Reshaping a nanobody against a RelE/ParE family toxin

The nanobody covered a patch near the start of its target's chain, where a strand lies beside helices carrying a mix of hydrophobic and polar side chains. That target was a type II toxin-antitoxin system RelE/ParE family toxin from Campylobacterales. Nobody measured binding here; every structure and effect came from a computer prediction.

Target: MKLRFEKEFVLSLQRKIQFIALDSLASAKAFQKGILESCEALLEMPYKYRQSLYHDDKNIRDLIYKGYTIIYAIEEEFISVLALINQESYTFKA

Starting nanobody: QVQLQESGGGLVQAGGSLRLSCATSTHTFSLYSMAWFRQAPGKEREFVAVLSSSGGSTDYANSVKNRFTISRDNAKNTVYLQMNSLKPEDTAVYYCAAGFSPSSRYDVENVVNWGQGTQVTVSS

Folding the sequences together gives this model.
């Protein structure tokens, strides 16, 4: 099983680390490292976190990291990391 | 926004060498995995090489292994592609790319910014 990043997640991560780096490059590095390590850990325990509050599908899960939600999907050969959100910036999707 | 500027392309005889450079002014350069892709006329853009944001991990397309070397200089916000033993089939526009790599191979979906491209032409 392999890890795959979807474009929406990649763009969101870029925007967030650039925002953090305005204040501290070291904090931006730490945030990025934490996000990426949390995603890598899913390969060992894909169902560790709850079913997503944003999707009605048991294979779509929410990983929480420091007030952010990483939405991911468990597929046959991949864990697909779909989005990075926080409560203040979230827009509901059907 | 990461702004990427390639240089060092040109015309070279088969068996020759070129060194491509890709520079950026952003202070966040060290946060990105940096990669090179290439696109020959009528073909899809293909992966060439990647260097992790941590600086120690590299990967190469099989077609360029042992001939091309990717490196970075974080003090100069620059990534390089040293291309040796060039062949006519290496002729393409070469693109610098910044993004975030999972543990798997880097591909176009991991790219957040592209450079404008630099032409490399290898004559026989």
């Amino acid at each position: 099983m392999k890890l795959r990043f979807e474009k929406e997640f990649v763009l969101s991560l870029q925007r967030k680390i650039q925002f953090i780096a305005l204040d501290s490059l070291a904090s931006a590095k730490a945030f990025q490292k934490g996000i990426l390590e949390s995603c890598e850990a899913l390969l060992e325990m894909p169902y560790k976190y709850r079913q997503s509050l944003y999707h009605d599908d048991k294979n779509i899960r929410d990983l929480i990291y420091k007030g952010y939600t990483i939405i991911y999907a468990i597929e046959e050969e991949f864990i697909s990391v779909l989005a990075l959100i926080n409560q203040e910036s979230y827009t509901f999707k059907a | 926004q990461v702004q990427l500027q390639e240089s060092g392309g040109g015309l070279v005889q088969a068996g020759g060498s070129l060194r491509l450079s890709c520079a950026t002014s952003t202070h966040t350069f060290s946060l990105y995995s940096m990669a090179w892709f290439r696109q020959a006329p009528g073909k899809e853009r293909e992966f060439v090489a990647v260097l992790s944001s941590s600086g120690g991990s590299t990967d190469y397309a099989n077609s360029v292994k042992n001939r091309f070397t990717i490196s970075r200089d974080n003090a100069k916000n620059t990534v390089y592609l040293q291309m040796n033993s060039l062949k006519p089939e290496d002729t393409a526009v070469y693109y610098c790319a910044a993004g975030f790599s999972p543990s798997s191979r880097y591909d176009v979906e991991n790219v957040v910014n592209w450079g404008q491209g630099t032409q490399v032409t290898v004559s026989s």

Numbering runs sequentially along each chain, with no antibody scheme. Each round made two substitutions in the template, the best nanobody so far. Binder positions 27 to 32 lie in the CDR1 loop, and 100 to 113 in CDR3.

Round one made T28→F and S104→Y. T28 had grazed the target's A21 and L25, while S104 hydrogen-bonded to the backbone of target L3. With these changes, the template was predicted to remain the better binder. The variant had no reliable pose, so its contacts could not be read, though two new rings may have been hard to fit.

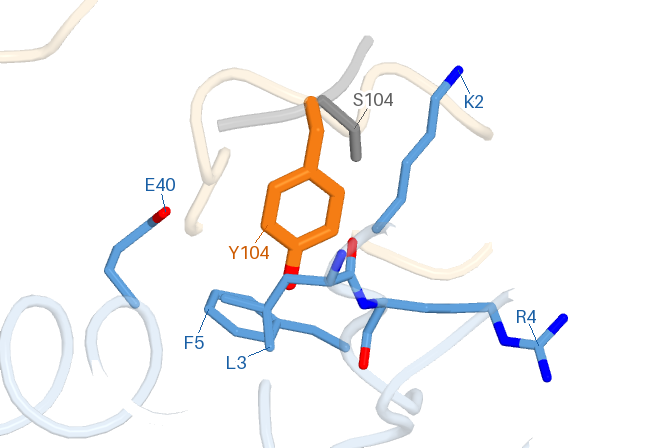
S104→Y laid onto the template's pose near target L3, F5 and E40, with the old side chain gray, the new one orange and target residues blue. In every panel, a dashed line is a polar contact in that particular model; the description keeps to bonds found in a majority of the models.

Round two tried Y32→F and N113→H. Both original residues hydrogen-bonded to the target's Q14, and Y32 also packed against it and bonded to Q18. Assuming the binder acquired both, the complex was expected to be less stable. Phenylalanine lacks tyrosine's hydroxyl, but an uncertain pose left the cause open.

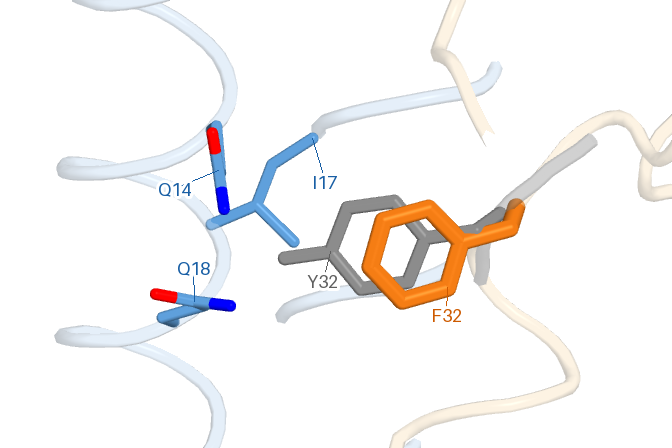
Y32→F beside target Q14, I17 and Q18.

Round three paired F100→M with S101→K. F100 lay against the target's L13, Q14, I17 and Q32, and S101 brushed target F5. In their presence, modelled binding appeared diminished. No dependable pose emerged; flexible methionine may have been a poor stand-in for a flat ring.

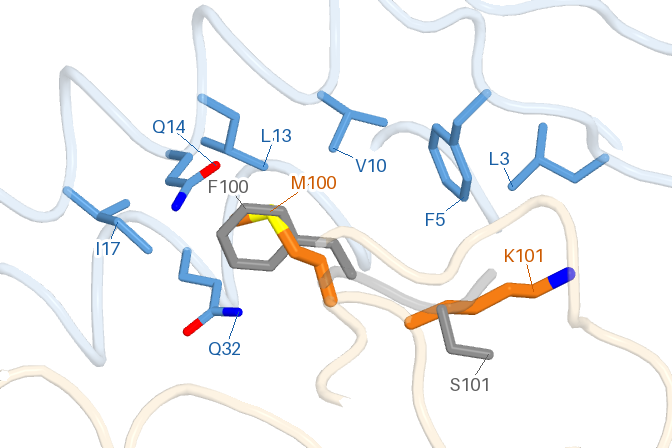
F100→M and S101→K with target F5, L13, Q14, I17 and Q32.

Round four combined F100→E with V112→M, whose valine packed against the target's V10, L11 and Q14. The variant's predicted affinity was lower than the template's. Its placement was unresolved, but a charge among F100's partly hydrophobic neighbors would plausibly be costly.

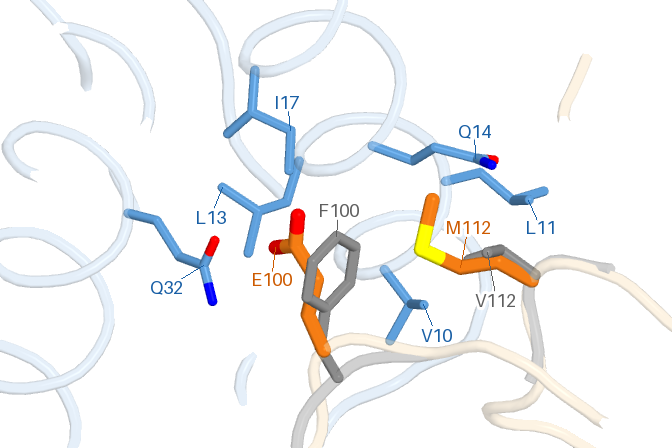
F100→E and V112→M laid onto the template's pose near target V10, L11, L13 and I17.

Round five brought S104→A, at the serine bonded to target L3, and V108→Q, at a valine just reaching target K7. The template was computed to outperform this variant. Without a trustworthy pose, neither change could be singled out.

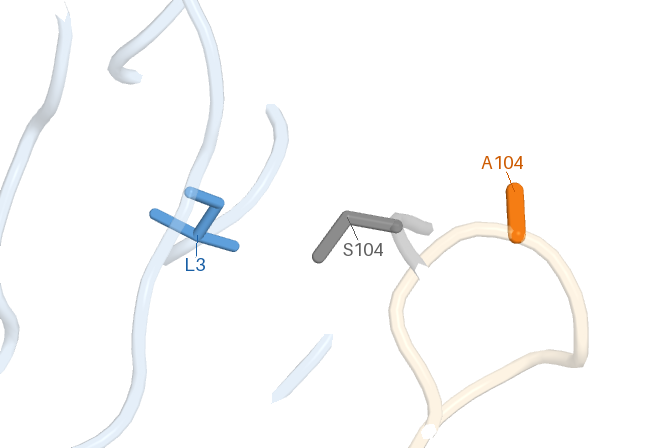
S104→A beside target L3.

Round six made L31→D and S103→I. L31 rested on the target's I17, L25, A28 and K29, with a backbone bond to Q32, and S103 hydrogen-bonded to target E40. The resulting complex was predicted to be less stable. The pose was doubtful, though aspartate seemed ill suited to leucine's largely greasy seat.

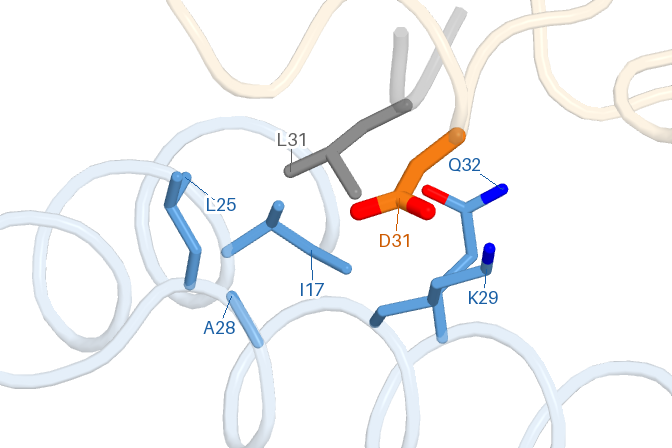
L31→D among target I17, L25, A28, K29 and Q32.

Round seven revisited the binder's contact with target E40 through S103→D, adding N110→Q where asparagine skimmed the target's F5 and V10. With both present, computed binding appeared weaker. The model could not settle on a pose; repulsion between aspartate and E40 was one possible reason.

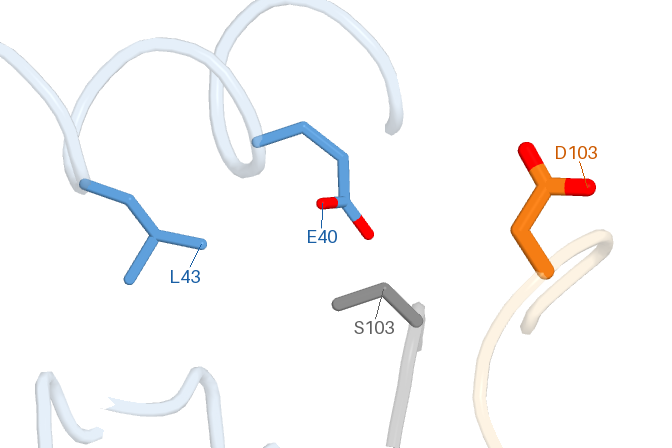
S103→D laid onto the template's pose near target E40 and L43.

Round eight put F100→Y against the target's helices and repeated V108→Q near target K7. Affinity was predicted to fall below the template's. No convincing pose formed, but the ring's surroundings may have had no place for a hydroxyl.

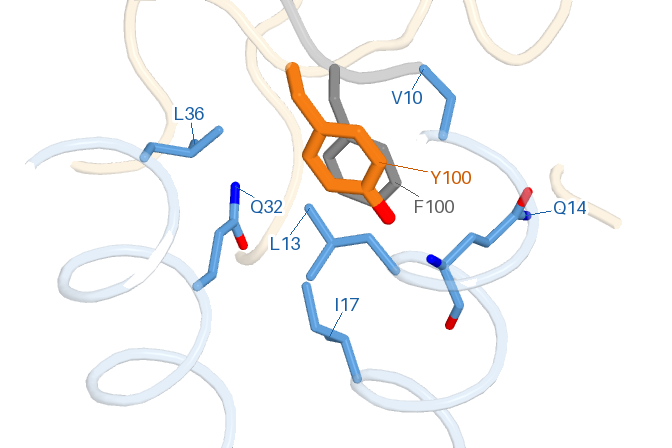
F100→Y among target V10, L13, Q14, I17, Q32 and L36.

Round nine joined F100→Y to Y32→V, changing two residues that packed on the target's Q14. The template was again expected to bind better. The pose stayed uncertain, and F100→Y, shared with the previous round, was a plausible suspect.

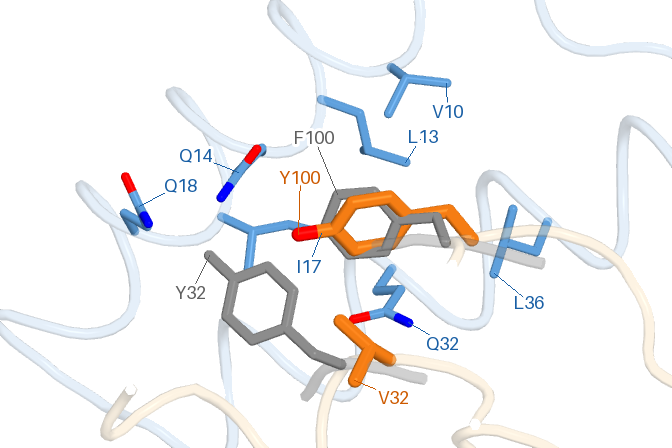
F100→Y and Y32→V around target Q14, I17 and Q18.

Round ten tested L31→M and F100→L, at two residues that both touched the target's I17 and Q32. With this pair, the modelled complex was less stable. It lacked a credible pose although both replacements were hydrophobic, suggesting that shape mattered too.

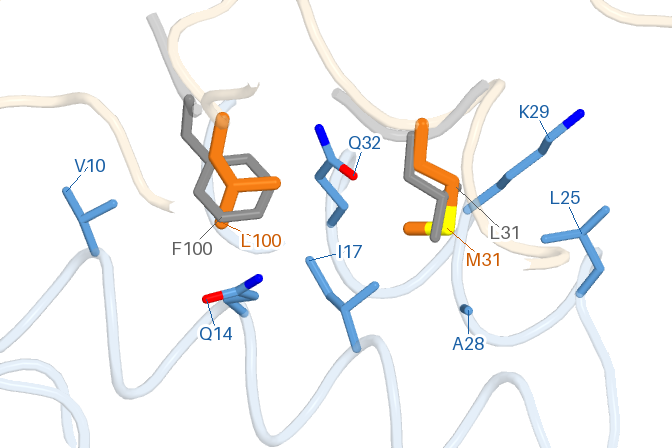
L31→M and F100→L with target I17, L25, A28 and Q32.

Round eleven made S30→K, at a serine barely reaching target L25, and N113→D, at the asparagine bonded to target Q14. Predicted binding appeared reduced. Both added charge, but no firm pose was available to explain the result.

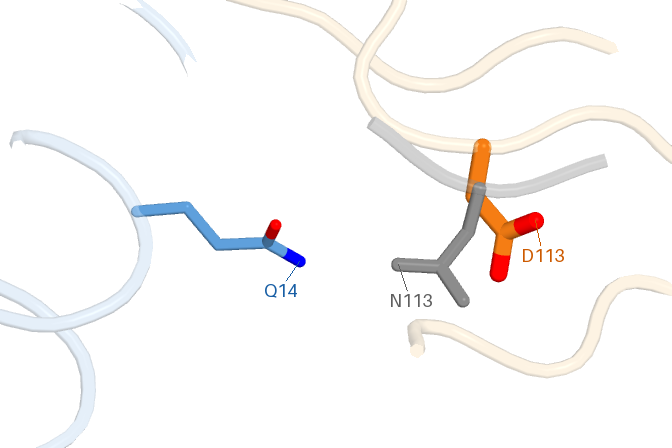
N113→D beside target Q14.

Round twelve tried S104→G and V112→F, replacing the serine bonded to target L3 and the valine on target V10, L11 and Q14. The variant's predicted affinity was higher, and it became the template. G104 made no lasting contact, while F112 packed on V10 and Q14. The binder's F100 gained target F5 and its E109 bonded to the backbone of target K7, while Y32 and N113 lost their hydrogen bonds to the target glutamines. A broader ring and a more pliable loop may have let CDR3 reseat, though their contributions could not be separated.

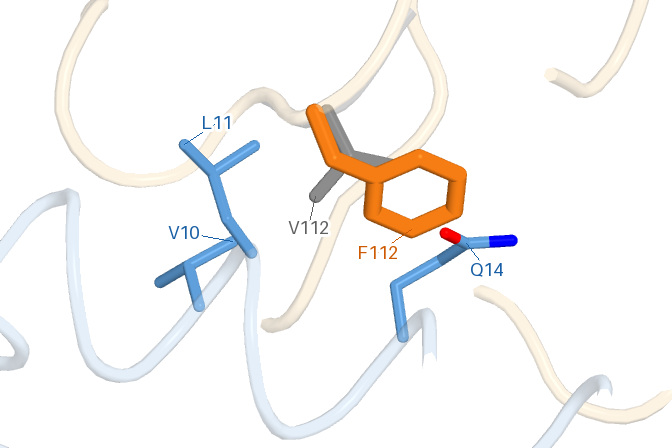
V112→F beside target V10, L11 and Q14.

Round thirteen made Y32→N and N110→M. Y32 now only grazed the target's Q14 and I17, as N110 did its F5 and V10. The variant was predicted to outperform the template, and both substitutions were kept. N32 barely met Q14, but M110 packed on F5 and V10, which probably suited its nonpolar chain better than an amide. The binder's H27 moved its backbone-directed hydrogen bond from target A21 to Q18 and packed on Q18 and L22. Meanwhile, binder F100 and P102 lost their packing on target F5 and L3, respectively.

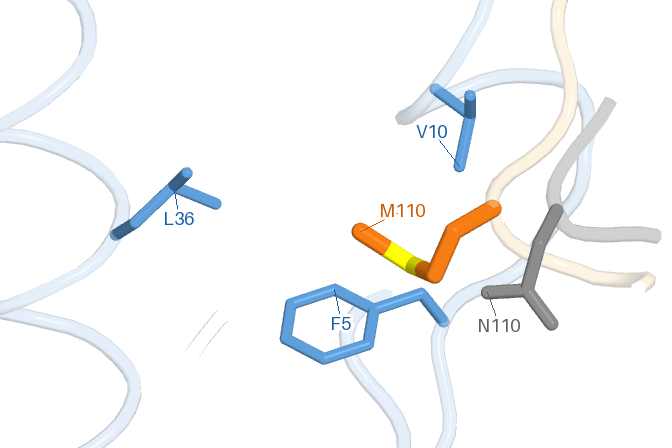
N110→M beside target F5, V10 and L36.

Round fourteen combined S103→G, at the serine bonded to target E40, with Y106→F, which had no persistent target contact to lose. With both, the complex was expected to be more stable, making this the new template. Neither new residue touched the target steadily, so the contacts did not explain the gain.

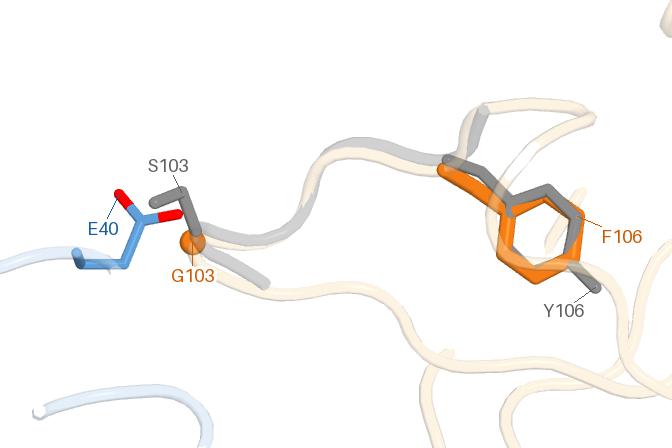
S103→G and Y106→F with target E40.

Round fifteen made F100→L and F112→N. F100 by now covered the target's V10, L13, Q14, I17, Q32 and L36, and F112 shared V10 and Q14. In their presence, modelled binding appeared greatly diminished. No reliable pose remained, probably because removing both rings stripped away much of the hydrophobic packing.

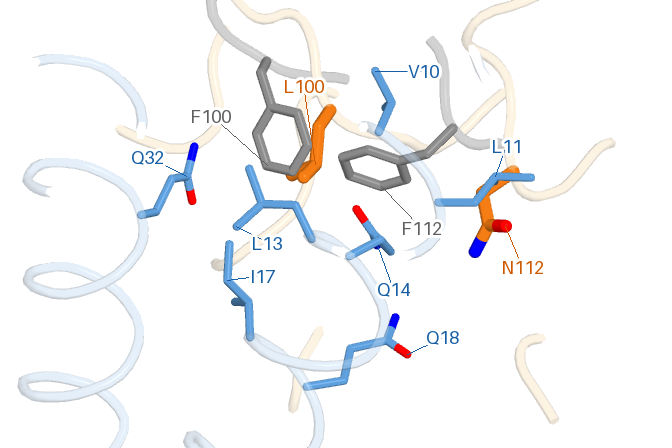
F100→L and F112→N among target V10, L13, Q14, I17 and Q32.

Round sixteen tried E109→L and V111→L. E109 packed on target F5 and hydrogen-bonded to its backbone, and both residues bonded to target K7 through their own backbones. Predicted affinity was lower than the template's. Neither leucine held a steady contact, and although binder V108 gained target F5, F100 lost target L36. Losing glutamate's hydrogen bond may have helped loosen this stretch of loop.

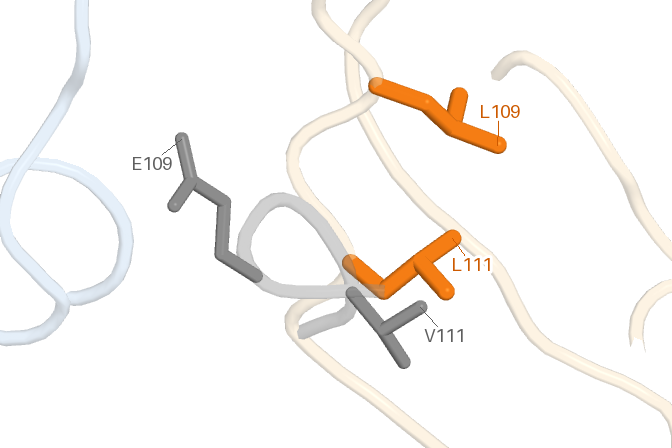
E109→L and V111→L, with the old binder laid onto the new pose.

The best design was therefore round fourteen's, carrying Y32→N, S103→G, S104→G, Y106→F, N110→M and V112→F. It was predicted to bind far better than the starting nanobody, with a confidently modelled interface.

Final nanobody: QVQLQESGGGLVQAGGSLRLSCATSTHTFSLNSMAWFRQAPGKEREFVAVLSSSGGSTDYANSVKNRFTISRDNAKNTVYLQMNSLKPEDTAVYYCAAGFSPGGRFDVEMVFNWGQGTQVTVSS

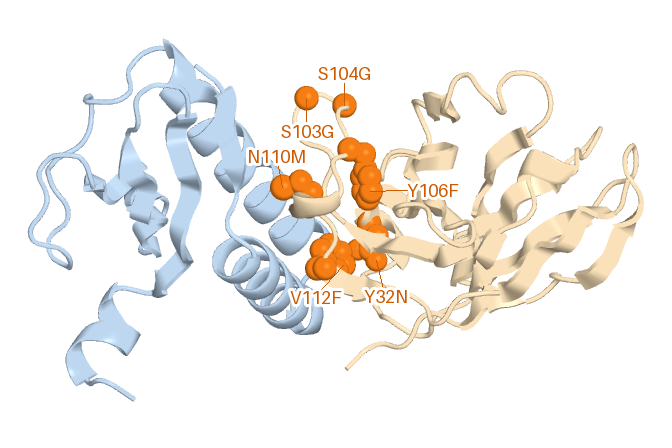
The whole final complex, with the target pale blue, the binder pale orange and changed side chains as orange spheres.

For this target, the predictions favored a hydrophobic center: phenylalanine at binder position 100 against the helices, another at 112 on target V10 and Q14, and methionine at 110 on target F5. Around it, CDR1 supplied H27 and T28 at target Q18, and L31 on target L25, A28 and K29. In CDR3, E109 and V111 held the target's F5 and K7 region through hydrogen bonds, and R105 formed a salt bridge with target E40.

The predictions also favored glycine at binder positions 103 and 104, where variants with other replacements fared worse, and accepted a small polar residue at 32. They argued against replacing F100, even with tyrosine or leucine, against changing L31, and against leucines at 109 and 111. Because substitutions always came in pairs, each single-position preference remains an inference.